Target, an inorganic diphosphatase from a Verrucomicrobiota bacterium (possibly one domain of it): MESRLVGVIEAEQSEDGKTERNDRLIAVAAKSQTHAEIKSLSDVSPALLKEIEHFFISYNQERGKKFRPLGRYGPKRAERLVKKQTRKARRRK

Starting binder, a nanobody numbered straight along its chain: QVQLQESGGGLVQAGGSLRLSCAASGSITSNTIVGWYRQAPGKQRELVAHSLPNYLHAYADSVKGRFTISRDNAKNTVYLQMNSLKPEDTAVYYCNARSLLSRSSGDNYWGQGTQVTVSS

Backbone model:
């Protein structure tokens, strides 16, 4: 099953005074006929996005970490993040 | 109430593929987030992927493009297809189920884990 990037929830994670980025890439099943209209996070219910963010926050609290959402962004920004991560990994290898 | 059982782990060469399965006893609803986490020796357990409501999926940066989560509601099972495996993917992989709306640890279910070992 292929999935298509629709956005990113950019975030920071803090533990023991150390803060680092911990972004969550969001995708949708590309072949799903019922969700063909979802092209960006802006097409997703704000209430659902809020509950997803609360879920990430709760998970990290259980592990003794603070998860702080910084913003919700569309697929172009998500793609740039993926390309940046891939390029960095190849240079280090 | 919900029990999770992982399967599909094993030893595989770098560049290979594995498909993990997480079978649930009991109902997984559309508001149940099912996810895959992994923990390598000496490291913290980390997110790999989540199956979210409305066919949304979430992925960690390190696995996007290589790993794909999918859900078969008829079989009450969630899968993790892992392609282009690297030695860095070596870990115990855990399945987790939690209600999206729950704030209680009582609605948080973990499997026993399945070992994935990627040889160079």

Where does the nanobody sit? It covers a strand of the target running from Arg24 to Ala29, and a helix that presents Leu48, Glu51, Ile52, Phe55, Tyr59 and Glu62. The binder's CDR2 lies along the strand, where the backbones of its His57 and Tyr59 hydrogen-bond with those of the target's Ala27 and Leu25. Its CDR3 faces the helix, where Arg98 forms a salt bridge with the target's Glu62 and Arg103 forms one with Glu51. The site is therefore mixed: greasy patches, acidic spots and exposed strand backbone.

How is binding judged here? Every verdict on binding comes from a computed prediction, as do the structures; none of it has been measured. Each candidate is compared with the baseline, the best design so far.

## Y59N

What happens when CDR2's Tyr59, beside the target's Leu25, becomes asparagine? Predicted binding is weaker, and the baseline stays. Tyr59 pairs with Leu25 backbone to backbone. The model gives no reliable placement for Asn59, so its contacts can't be compared. One plausible reason is that a smaller, more polar side chain suits this nonpolar neighbor less well.

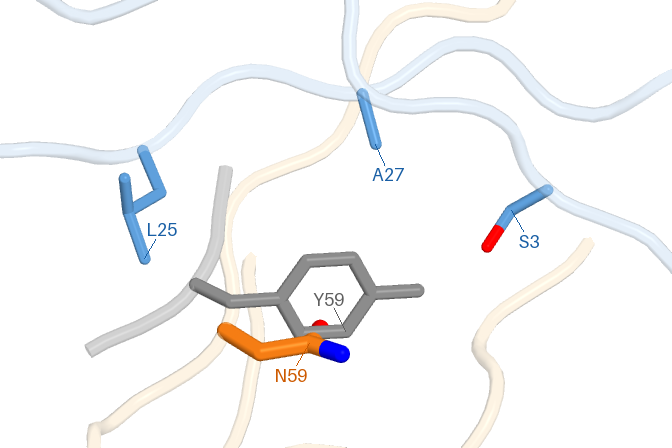
Close-up of Y59N, with the old side chain in gray, the new one in orange and the target's Ser3, Leu25 and Ala27 in blue. In every panel, a dashed line is a polar contact in that particular model; the text counts only contacts that most of the models share.

## L56I

Can CDR2's Leu56 give way to isoleucine, a side chain of the same size but a different shape? This candidate has weaker predicted binding, so the baseline is kept. Leu56 rests against the target's Val44, and Ile56 does too. The listed contacts don't explain the loss; the change in shape may matter.

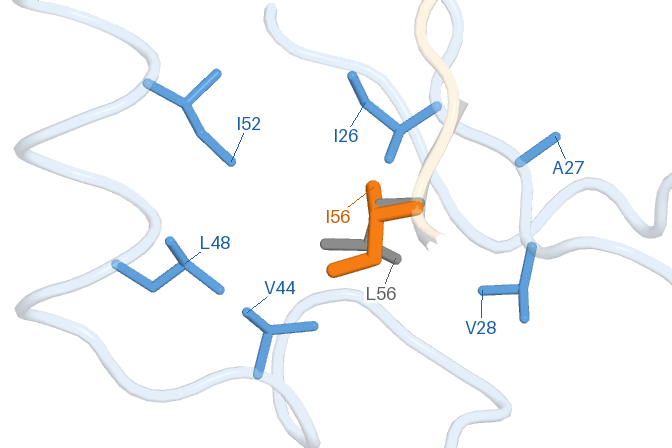
Close-up of L56I with the target's Ile26, Ala27, Val28, Val44, Leu48 and Ile52.

## R98L and R103F

What if two CDR3 arginines become nonpolar, through R98L and R103F together? Predicted binding is much weaker, and the baseline is unchanged. Arg98 lies against the target's Phe55 and forms a salt bridge with Glu62; Arg103 forms one with Glu51 and hydrogen-bonds to His54. Neither replacement is placed reliably. Losing two positive charges near acidic residues probably hurts, but the pair can't be separated.

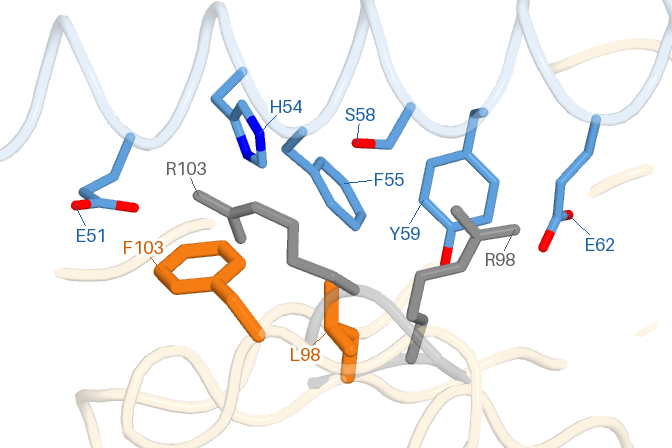
Close-up of R98L and R103F with the target's Glu51, His54, Phe55, Ser58, Tyr59 and Glu62.

## Y55F and R98W

Does the site accept Y55F in CDR2 along with R98W in CDR3? The prediction is weaker binding, and the baseline remains. Tyr55 packs against the target's His35, while Arg98 has its salt bridge to Glu62 and its contact with Phe55. The model is unsure where both new side chains go. Tryptophan can't replace the arginine's charge, which may contribute, though the share of each change is unknown.

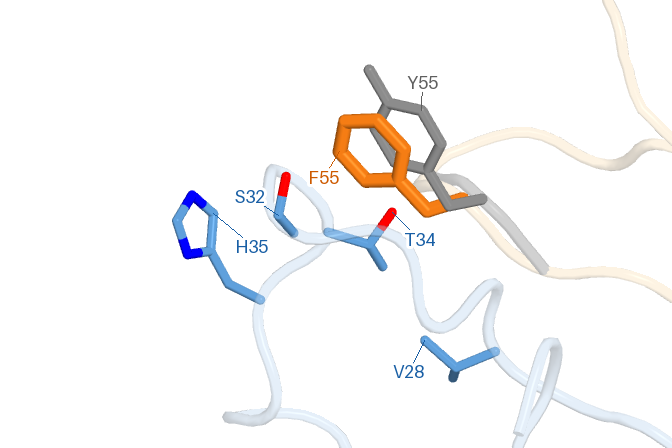
Close-up of Y55F with the target's Val28, Ser32, Thr34 and His35.

## L101D

How does an acid fare in place of CDR3's Leu101? Predicted binding is about the same, so this candidate does not replace the baseline. Leu101 packs against the target's Glu51, and Asp101 makes no lasting contact with the target. Elsewhere, the binder's Arg45 now packs against the target's Arg63, and its Asp61 hydrogen-bonds to Gln85. Those gains may offset the loss.

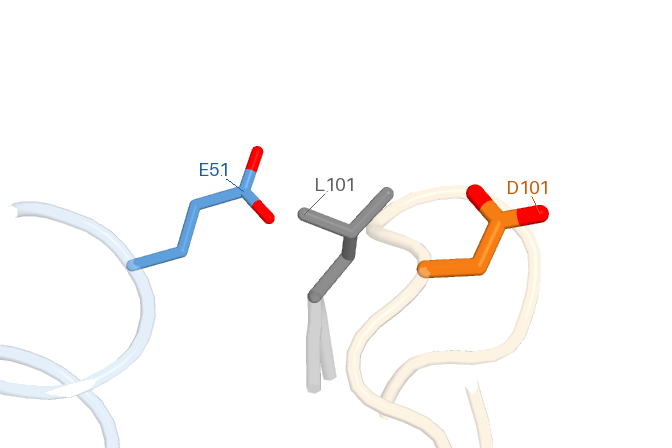
Close-up of L101D with the target's Glu51.

## L56V

And if Leu56 is shortened to valine? Predicted binding is much weaker, and the baseline holds. Leu56 packs against the target's Val44, whereas Val56 has no dependable modelled position. A likely reason is that the smaller side chain fills less of this nonpolar spot.

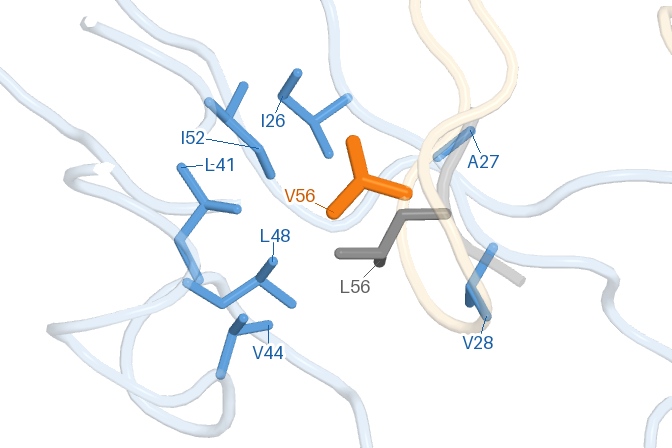
Close-up of L56V, the variant laid onto the earlier design's pose, with the target's Ile26, Ala27, Val28, Leu41, Val44, Leu48 and Ile52.

## Y59W

Would a larger aromatic, tryptophan, serve at position 59? Binding is predicted to be weaker, and the baseline stays in place. The backbone pairing with the target's Leu25 survives, and Trp59 even adds packing against Leu25 and Ala27. The contacts therefore don't account for the result; extra bulk may carry a cost they don't show.

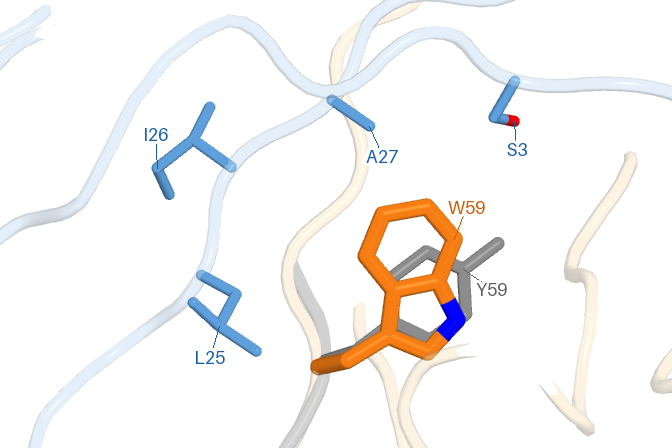
Close-up of Y59W with the target's Ser3, Leu25, Ile26 and Ala27.

## H57F and N108S

What do H57F in CDR2 and N108S in CDR3 do together? Predicted binding is stronger, and both changes join the baseline. Position 57 keeps its backbone pairing with the target's Ala27, and Phe57 adds packing against Val28 and Ala29. Asn108's hydrogen bond to Glu62 disappears, as Ser108 has no lasting contact. The binder's Leu47 also gains packing against Phe56. A nonpolar ring plausibly suits this part of the strand, but the two changes are not tested apart.

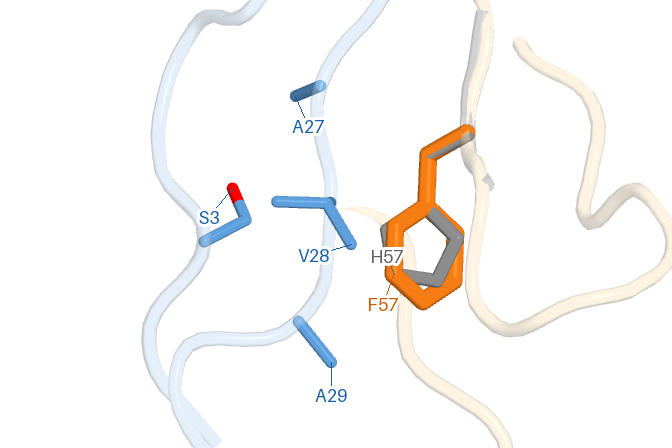
Close-up of H57F with the target's Ser3, Ala27, Val28 and Ala29.

## H50I

Next to the target's Phe55, is isoleucine a fair exchange for CDR2's His50? It gives stronger predicted binding, and H50I is carried forward into the baseline. His50 packs against Phe55 alone; Ile50 packs against both Phe55 and Phe56. A nonpolar side chain probably suits these two rings better than a polar one.

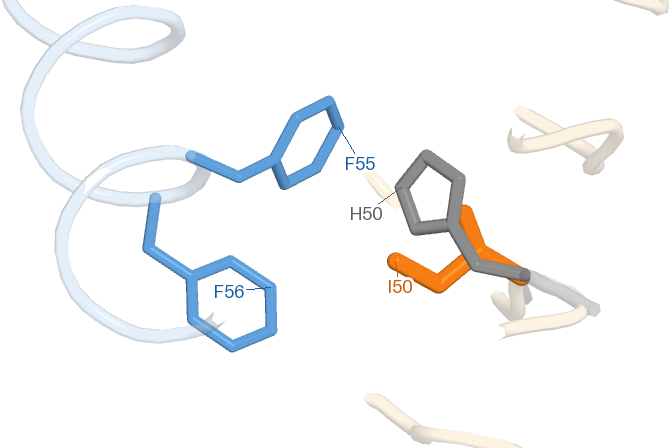
Close-up of H50I with the target's Phe55 and Phe56.

## Y55R

Can arginine stand in for CDR2's Tyr55? Predicted binding barely moves, and the baseline is retained. Tyr55 pairs with the target's Ala29 through the backbone and packs against His35. Arg55 keeps the pairing but loses the packing. The preserved backbone bond may be why so little changes.

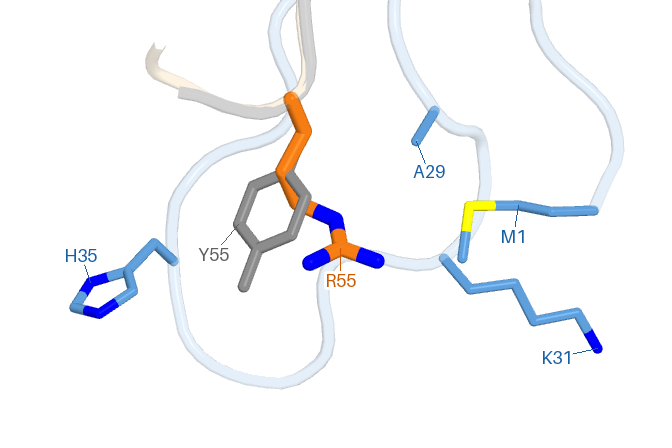
Close-up of Y55R with the target's Met1, Ala29, Lys31 and His35.

## F57T

What if Phe57, now in the baseline, becomes the small, polar threonine? The candidate's predicted binding is weaker, so Phe57 stays. Thr57 keeps the backbone pairing with the target's Ala27, and its side chain adds a hydrogen bond to that residue's backbone, but the packing on Val28 and Ala29 is gone. Nearby, Leu47 and Leu56 of the binder trade some target contacts for others. Lost nonpolar contact probably outweighs the added bond.

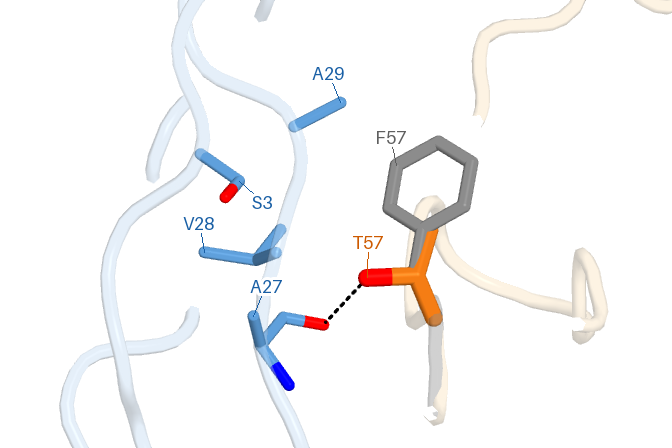
Close-up of F57T with the target's Ser3, Ala27, Val28 and Ala29.

## L100D

How does aspartate do in place of CDR3's Leu100? Predicted binding is stronger, and L100D enters the baseline. Leu100 packs against the target's Glu51 and Phe55, while Asp100 has no steady contact with the target. Other binder residues shift: Leu47 gains a hydrogen bond from its backbone to Tyr59 and Tyr55 gains packing on Ser32, but Ile33 loses Phe55 and Leu47 loses Arg24. This mixed exchange does not clearly explain the gain.

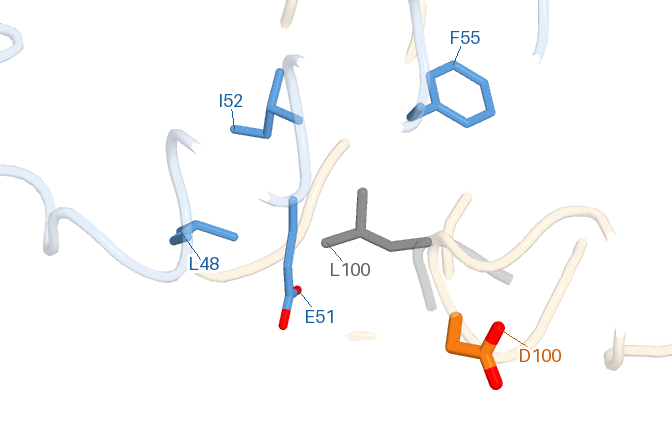
Close-up of L100D with the target's Leu48, Glu51, Ile52 and Phe55.

## P53Y and Y59R

Does CDR2 tolerate P53Y and Y59R at once? Predicted binding is much weaker, and the baseline is not replaced. Pro53 packs against the target's Leu48; Tyr53 only grazes Leu48 and Glu51. Arg59 keeps the backbone pairing with Leu25 but not Tyr59's packing there. The binder's Asn54, Tyr55 and Leu56 also lose contacts, with Leu48, Ser32 and Val44 respectively. This broad loss of packing probably matters, but neither change can be singled out.

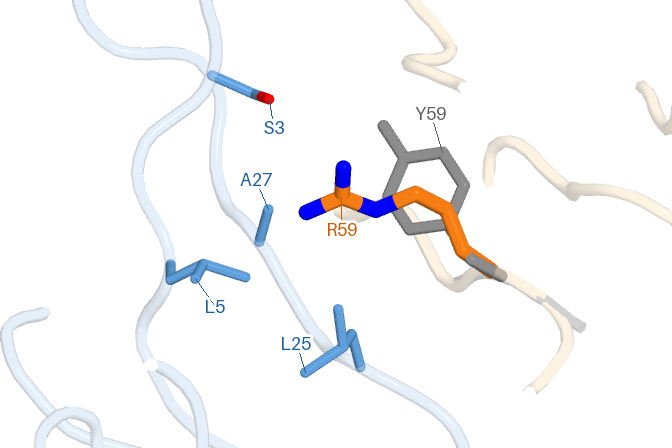
Close-up of Y59R with the target's Ser3, Leu5, Leu25 and Ala27.

## F57V

Is valine, nonpolar but smaller, enough at position 57? Predicted binding is weaker, and the baseline keeps phenylalanine. Phe57 packs against the target's Ser3, Ala27, Val28 and Ala29. Val57 touches only Ala27, though the backbone pairing there remains. The smaller side chain probably covers too little of the strand.

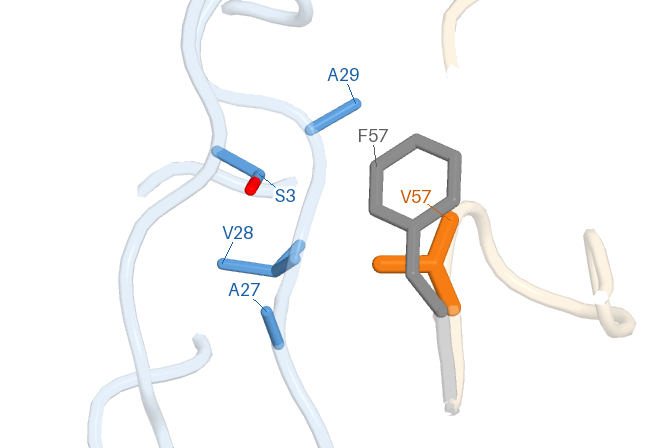
Close-up of F57V with the target's Ser3, Ala27, Val28 and Ala29.

## L101H

With Asp100 in the baseline, what does histidine do at neighboring position 101? Predicted binding is much weaker, and Leu101 is kept. In this baseline Leu101 packs against the target's Glu51, Ile52 and Phe55, and His101 holds none of them. Ile33 and Arg98 of the binder gain Phe55, and its Ser105 hydrogen-bonds to Glu62, without rescuing the prediction. Leu101 touches more here than it did when L101D was tried, so there is probably more to lose.

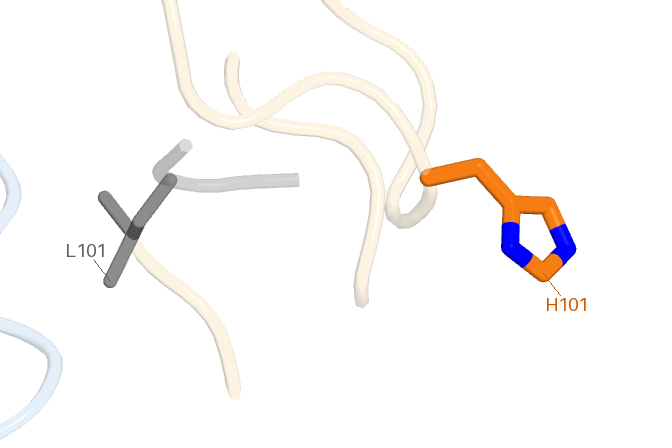
Close-up of L101H, the old binder laid onto the new pose, with no target residue close enough to be drawn.

## Y55H

Can Tyr55 become histidine, a smaller ring? The predicted strength is about the same, and the baseline stands. Tyr55 packs against the target's Ser32, Thr34 and His35. His55 keeps Ser32, exchanges packing on Thr34 for a hydrogen bond, and loses His35. The backbone pairing with Ala29 persists, which may again soften the effect.

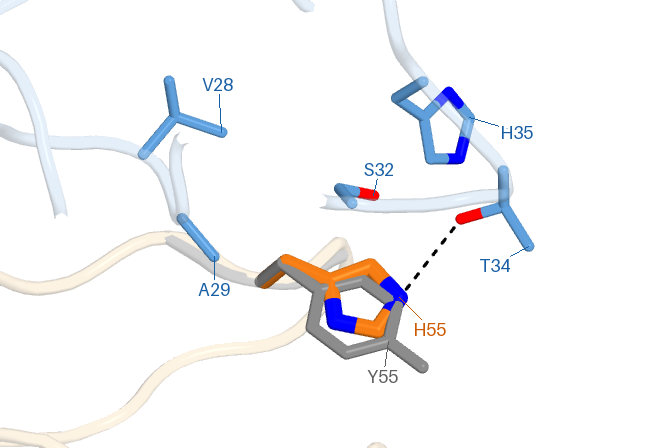
Close-up of Y55H with the target's Val28, Ala29, Ser32, Thr34 and His35.

## Y59N on the current baseline

Does asparagine at position 59 fare differently now that the surroundings have changed? Predicted binding is weaker once more, and Tyr59 remains. Tyr59 pairs with the target's Leu25 and packs on it; Asn59 merely skims Arg24 and Leu25, and the pairing is no longer seen. The binder's Leu47 loses Phe56, and its Asp61 loses contacts with Asn22 and Asp23. Less side chain to pack is again a plausible cause.

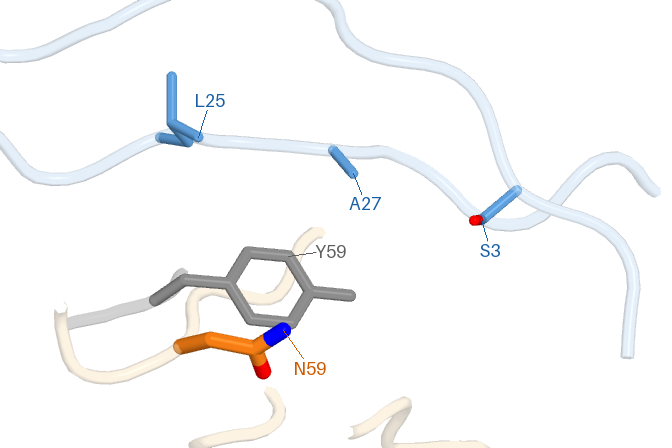
Close-up of Y59N with the target's Ser3, Leu25 and Ala27.

## The design that stands

Which candidate is best overall? It is the one completed by L100D, which also carries H57F, N108S and H50I. Its predicted binding is much stronger than the starting design's.

Final binder: QVQLQESGGGLVQAGGSLRLSCAASGSITSNTIVGWYRQAPGKQRELVAISLPNYLFAYADSVKGRFTISRDNAKNTVYLQMNSLKPEDTAVYYCNARSDLSRSSGDSYWGQGTQVTVSS

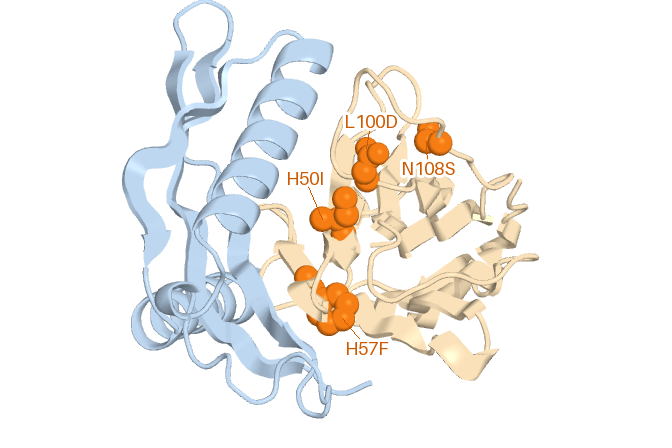
The whole final complex, target in pale blue and binder in pale orange, with the side chains that differ from the start as orange spheres.

## What this target wants

Which positions carry the interface? The predictions favor a CDR2 that pairs with the target's strand and fills its nonpolar surface. At 57 they prefer phenylalanine to threonine or valine; its advantage over histidine was seen only alongside N108S. At 59, tyrosine outperforms asparagine and tryptophan, while arginine failed in company with P53Y. At 56, leucine is favored over isoleucine and, more strongly, over valine. At 50, isoleucine suits Phe55 and Phe56 better than histidine.

Where is there freedom? Position 55 accepts arginine or histidine with little predicted change, perhaps because its backbone does much of the work.

What does the helix ask of CDR3? Keeping arginine at 98 and 103, near Glu51 and Glu62, looks prudent, although their replacements were only tried in combination. Aspartate is favored at 100, for reasons the contacts leave open. Leucine is the safer choice at 101: aspartate was neutral in the starting design, but histidine was costly later.

What should be avoided? Trimming the nonpolar side chains that face the strand, and assuming that a kept backbone bond, or even an added contact, guarantees stronger predicted binding.